A binder for this site on a 2Fe-2S ferredoxin-type domain-containing protein from a Gammaproteobacteria bacterium faces a chemically mixed surface. Its strands and loops place charged side chains, which need polar partners or water, beside nonpolar ones that favor burial. The binder here is a 119-residue nanobody, numbered sequentially along its chain, as is the target. No design has been made or tested, so all structures and binding effects are predictions.

Target sequence: MDGTFTVRLRKSGQTVEVGPDESILTALNRIGVHHPSSCWGGMCGVCLARVASGDPDHRDFILNERERQSKLIVLCCSRSLSPVLELDL

Starting nanobody: EVQLLESGGGLVQPGGSLRLSCAASGRNFRIYIMAWFRQAPGKERELVSEIYDDGSTDYADSVKGRFTISRDNSKNTLYLQMNSLKPEDTAVYYCNAIIEYEGRIRNYWGQGTLVTVSS

Backbone model:
Amino acid sequence: MDGTFTVRLRKSGQTVEVGPDESILTALNRIGVHHPSSCWGGMCGVCLARVASGDPDHRDFILNERERQSKLIVLCCSRSLSPVLELDL
Amino acid sequence: EVQLLESGGGLVQPGGSLRLSCAASGRNFRIYIMAWFRQAPGKERELVSEIYDDGSTDYADSVKGRFTISRDNSKNTLYLQMNSLKPEDTAVYYCNAIIEYEGRIRNYWGQGTLVTVSS
């Protein structure tokens, strides 16, 4: 069962709670933070962000292990193992 | 209730040094992230530096090598040592923290402390 976690945007200091029934991307859009999403699904195929701190719960089938170790996360499907996940946005 | 209180601001000459403090008061809370932000007149608030749970730190490019962030976990106090100060560092400096209190994780901000760097 997925829990709620908090996302903090490093550059602005804004925060948002991400509920169990929504993606990080949806939560960001809800508070007016629009991440470029034109590459979702098919091309590059997702909205990527850099993790500044926290422990991502990767649920994508796009990033390889090296890309995940480089602190990248797929916002439309991945979540957090830590209570707070900080993104370099 | 958890509160953040900054102190240590003031007037200082270019090339001088200043040390800011931010004390987190309260009990039965846990701090995940602490940071310093600053806001100069007419500008957007910007991240200066932050320190994570594991003690690692990050700095804005404009302050690297001049500013040092640290924290004293026994006192729940965040510090910013500012050396080689420039007029461009003039701003209100804000303490920021992500804190769990009473089962909820929230974003806390201090009231700010003014730093003026002028001849």

Each step edits the template, meaning the best design so far, and is compared with it. Only an improved variant replaces the template.

## Step 1: N96Y

N96Y replaces CDR3 residue Asn96, which hydrogen-bonds to the target's Arg8. Relative to the template, the edit is predicted to make the interaction much weaker. The variant has no reliable binding geometry. Tyrosine can also form hydrogen bonds, but its ring probably crowds the site and carries the polar group too far out.

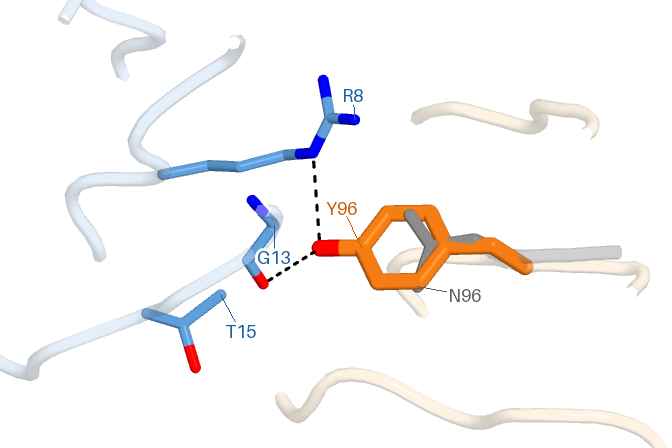
N96Y near target Arg8, Gly13 and Thr15, with the old side chain gray, the new one orange and target residues blue. Each close-up shows one of several predicted models, with close polar atoms joined by dashes; the description keeps to bonds found in a majority of the models.

## Step 2: Y52T

Y52T shortens Tyr52 in CDR2, which rests against the target's Ser53. The mutation boosts predicted affinity and enters the template. Thr52 only grazes Ser53. Elsewhere, the binder's Phe37 loses its packing on target Arg8, while its Glu50 loses a salt bridge and its Asp58 a packing contact, both with target Arg10. These losses do not explain the gain, though a compact residue may simply fit this edge more easily.

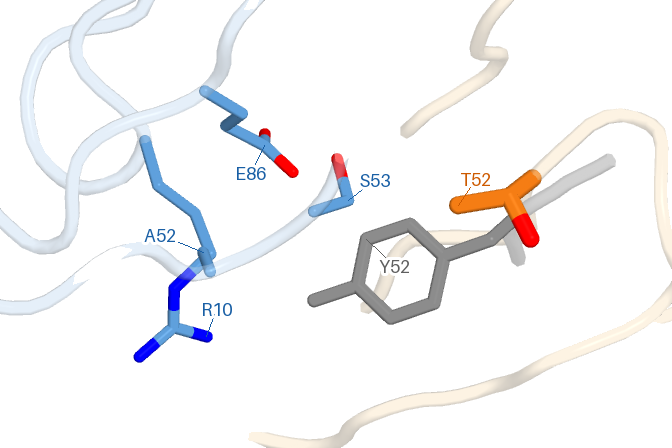
Y52T near target Arg10, Ala52, Ser53 and Glu86.

## Step 3: I31T

I31T makes CDR1 residue Ile31, which has no persistent target contact, smaller and more polar. In this variant, the modelled interaction is greatly weakened, and the edit is dropped. No dependable complex emerges, and the contacts offer no explanation. Ile31 may help shape the loop that presents its neighbors Tyr32 and Ile33.

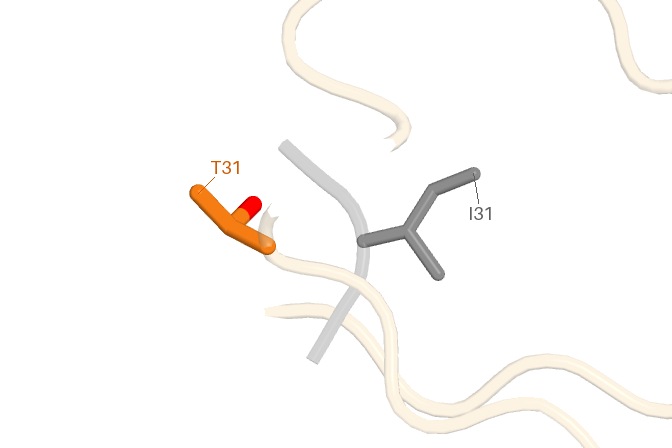
I31T on the template's pose, with no target residue close enough to draw.

## Step 4: Y32S and I98Q

Y32S removes a CDR1 ring that lies against target Pro83 and Val84, while I98Q replaces a CDR3 isoleucine that touches target Arg8 and Val84. Together, the edits make the predicted interaction far weaker than the template's. The binder's placement becomes uncertain. Both plausibly strip nonpolar cover from Val84, but this step cannot separate their effects.

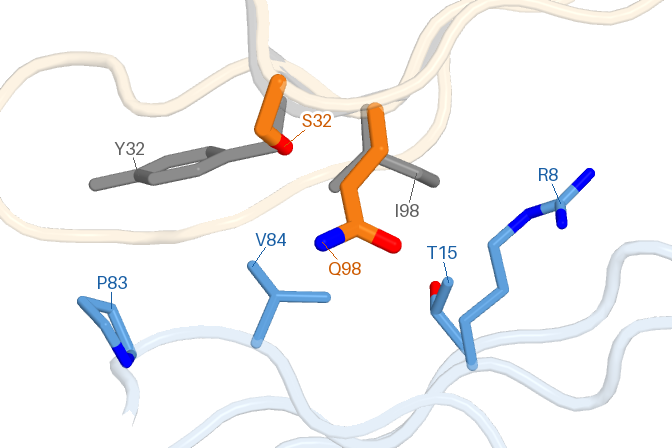
Y32S and I98Q on the template's pose, near target Arg8, Thr15, Pro83 and Val84.

## Step 5: I105T

I105T alters Ile105 in CDR3, which sits against the target's Thr6, Pro83 and Val84. The mutation severely compromises predicted affinity, leaving no well-defined complex. Threonine keeps the branched shape but is shorter and carries a hydroxyl, so it probably covers this largely nonpolar patch poorly.

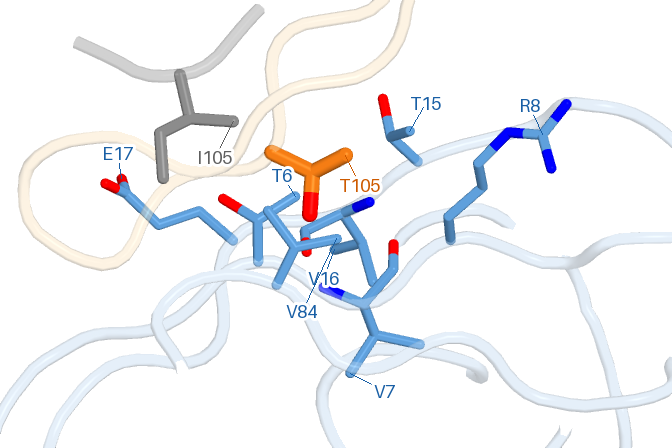
I105T on the template's pose, near target Thr6, Arg8, Thr15, Val84 and their neighbors.

## Step 6: I98N

I98N puts a small amide in place of Ile98, the CDR3 residue contacting target Arg8 and Val84. In the I98N variant, the computed interaction is sharply weakened. Its new contacts cannot be assigned reliably. Asparagine probably lacks the shape and hydrocarbon surface needed to nestle between valine and the aliphatic stem of arginine.

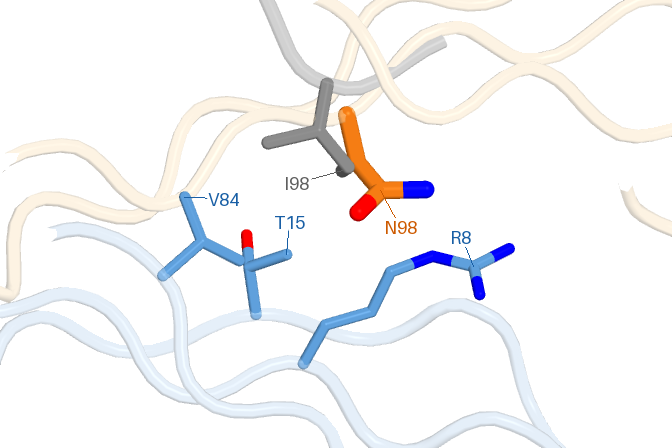
I98N on the template's pose, near target Arg8, Thr15 and Val84.

## Step 7: I105D

I105D introduces a negative charge where CDR3 Ile105 meets target Thr6, Pro83 and Val84. Relative to the template, the edit makes the predicted interaction much weaker, and the binder finds no settled position. A carboxylate is costly to remove from water, and these three residues offer no compensating charge. As with threonine, lost nonpolar packing is a likely cause.

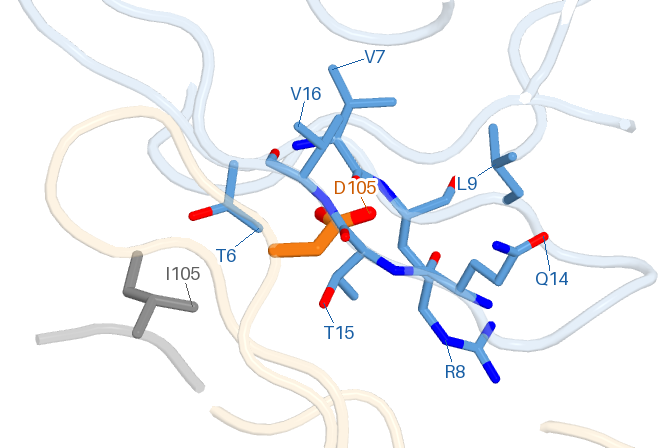
I105D on the template's pose, near target Thr6 to Leu9 and Gln14 to Val16.

## Step 8: T52K

T52K places a long, positive side chain at CDR2 Thr52, which only brushes target Ser53. The mutation heavily compromises expected affinity, so threonine stays. Although the target's Glu86 is nearby, no trustworthy arrangement shows a salt bridge to it. Since threonine outperforms both tyrosine and lysine, this position appears to prefer a short side chain.

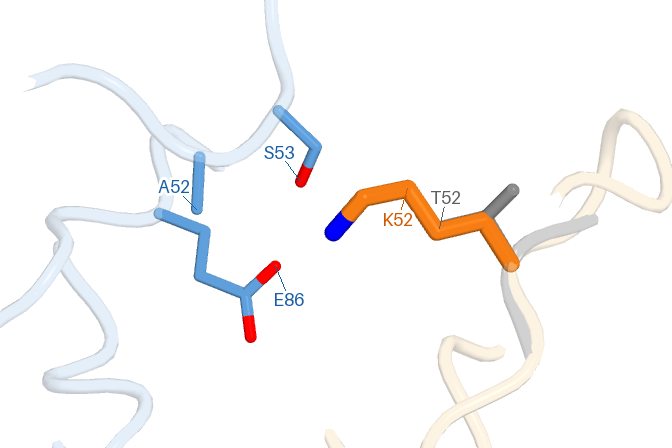
T52K on the template's pose, near target Ala52, Ser53 and Glu86.

## Step 9: I33T and N96Y

I33T changes CDR1 Ile33, which leans on target Arg8 and Glu86, and N96Y replaces the CDR3 asparagine hydrogen-bonded to that same arginine. In the double variant, the predicted interaction is greatly weakened, with no credible binding mode. N96Y alone has a similar effect in step 1, so the share of I33T is unknown. Threonine evidently does not rescue it.

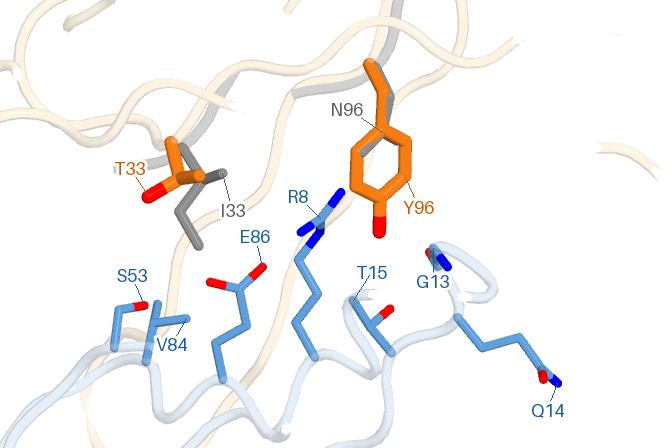
I33T and N96Y on the template's pose, with target residues including Arg8, Gly13, Val84 and Glu86.

## Step 10: E50I

E50I removes the charge of Glu50 in CDR2, which forms a salt bridge with target Arg8, lies against Arg10 and sits close to the like-charged Glu86. The edit makes the modelled interaction far weaker than the template's. The resulting complex is too uncertain to interpret. Pairing with the target's arginines probably matters more than any repulsion from Glu86 that isoleucine would relieve.

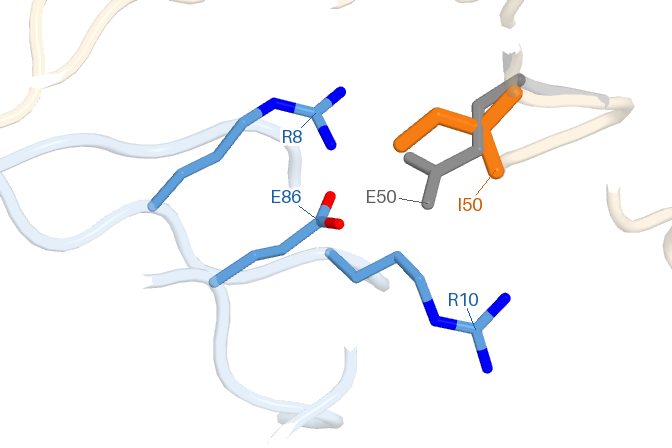
E50I on the template's pose, near target Arg8, Arg10 and Glu86.

## Step 11: I33V

I33V trims one carbon from CDR1 Ile33, which contacts target Arg8 and Glu86. The mutation strongly compromises predicted affinity, and the binder no longer docks convincingly. Valine is still branched and nonpolar, which suggests that isoleucine's extra reach is needed to meet the stems of these two charged residues.

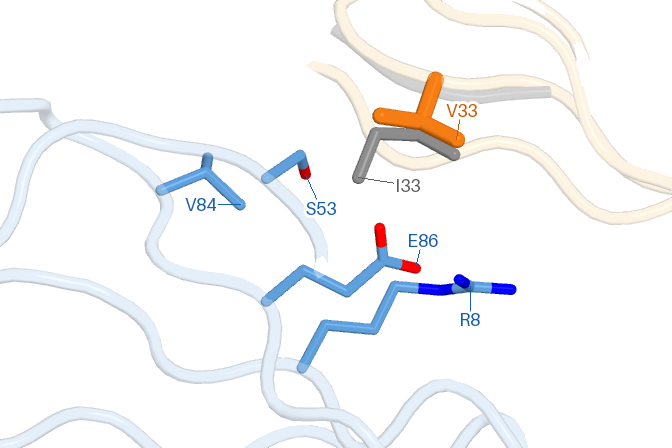
I33V on the template's pose, near target Arg8, Ser53, Val84 and Glu86.

## Step 12: I98Q

I98Q, now on its own, replaces the CDR3 isoleucine lying against target Arg8 and Val84. In this variant, the computed interaction is much weakened and its geometry unresolved. Glutamine is longer than asparagine but probably just as ill suited to nonpolar packing. This edit could account for the loss in step 4, leaving the effect of Y32S undetermined.

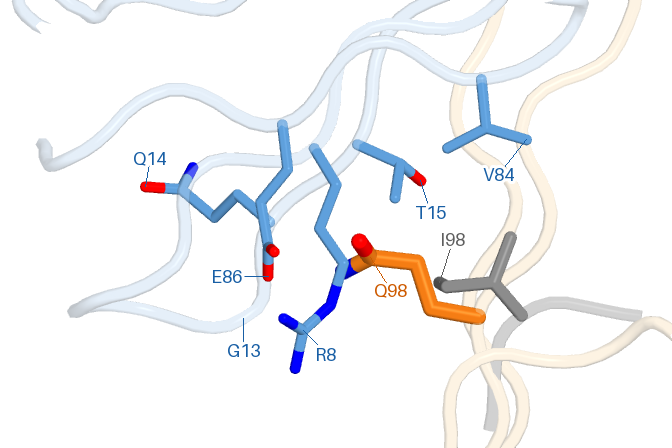
I98Q on the template's pose, with target residues including Arg8, Thr15, Val84 and Glu86.

## Step 13: I98F

I98F offers target Arg8 and Val84 an aromatic ring in place of CDR3 Ile98. Relative to the template, the edit is expected to make the interaction far weaker. No reliable complex is obtained. Hydrophobicity alone therefore seems insufficient: with both amides and a large, flat ring disfavored, the site probably selects for isoleucine's size and shape as well.

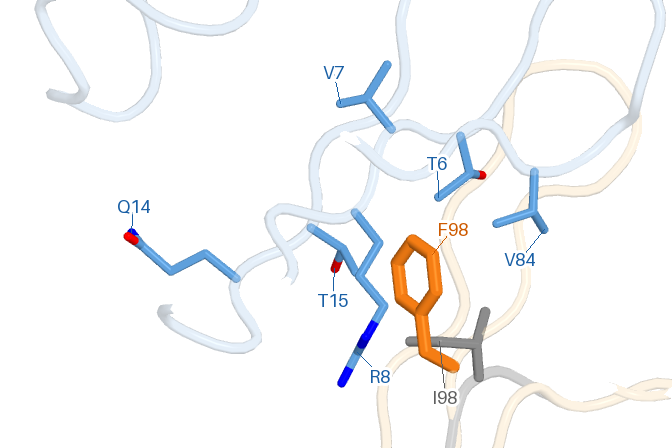
I98F on the template's pose, with target residues including Thr6, Arg8, Thr15 and Val84.

## Step 14: S56R

S56R adds length and positive charge at CDR2 Ser56, which makes no lasting target contact. The mutation boosts predicted affinity and joins Y52T in the template. The only new feature is that Arg56 lies near the target's Lys71, a like charge that would ordinarily repel it. The contacts thus leave the improvement unexplained.

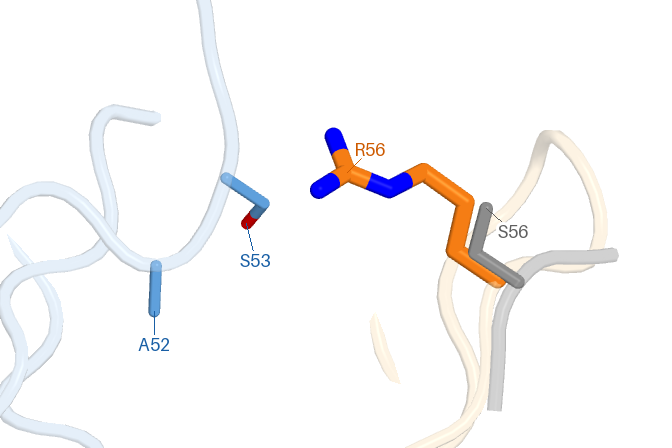
S56R near target Ala52 and Ser53.

## Step 15: I98N

I98N again replaces the CDR3 contact with target Arg8 and Val84, this time in the template carrying Arg56. The predicted interaction is again greatly weakened, and the binder's position is ill defined. The gain in CDR2 apparently cannot offset the loss of close packing at Ile98.

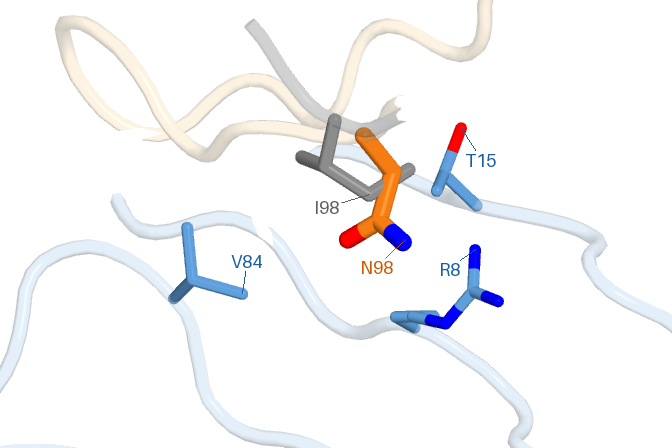
I98N on the template's pose, near target Arg8, Thr15 and Val84.

## Step 16: M34Q and G103R

M34Q in CDR1 and G103R in CDR3 change two residues that have no consistent contact with the target. Relative to the template, the pair makes the predicted interaction stronger, and both edits are kept. Neither Gln34 nor Arg103 gains a stable contact. An indirect effect on loop conformation is possible, but the contacts give no reason, and neither edit can be credited alone.

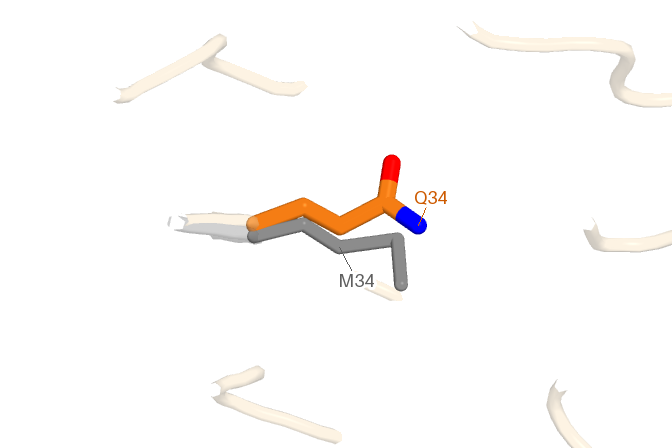
M34Q, with no target residue close enough to draw.

## The final design

The best design carries M34Q, Y52T, S56R and G103R. Its interface is modelled with confidence, and it is predicted to bind far better than the starting nanobody.

Final sequence: EVQLLESGGGLVQPGGSLRLSCAASGRNFRIYIQAWFRQAPGKERELVSEITDDGRTDYADSVKGRFTISRDNSKNTLYLQMNSLKPEDTAVYYCNAIIEYERRIRNYWGQGTLVTVSS

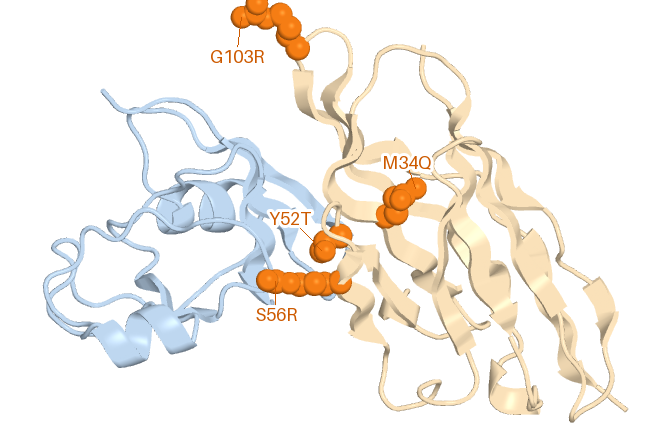
The final complex, with the target pale blue, the binder pale orange and side chains that differ from the start as orange spheres.

## What the target wants

The predictions favor closely fitted nonpolar side chains around target Arg8, Pro83 and Val84. Isoleucine is preferred over every alternative tried at binder positions 33, 98 and 105, and Tyr32 adds cover over Pro83 and Val84. They also favor polar partners for the target's arginines: a compact amide at 96 for Arg8, and an acid at 50, which in the final design joins Asp58 in salt bridges to Arg10.

Other binder contacts persist but are untested by edits. Asn107 hydrogen-bonds to the backbone of target Gly13 and touches Thr15, while framework residues Phe37, Leu47 and Trp109 line the stretch from target Arg10 to Gly13.

The changes to avoid, according to the predictions, are polar residues at 98 or 105, aromatic rings at 96 or 98, shortening at 33, loss of the acid at 50, lysine at 52 and threonine at 31, even though that position makes no lasting contact. The predicted gains come from outside the core: a small residue at 52, arginine at 56, and Gln34 together with Arg103.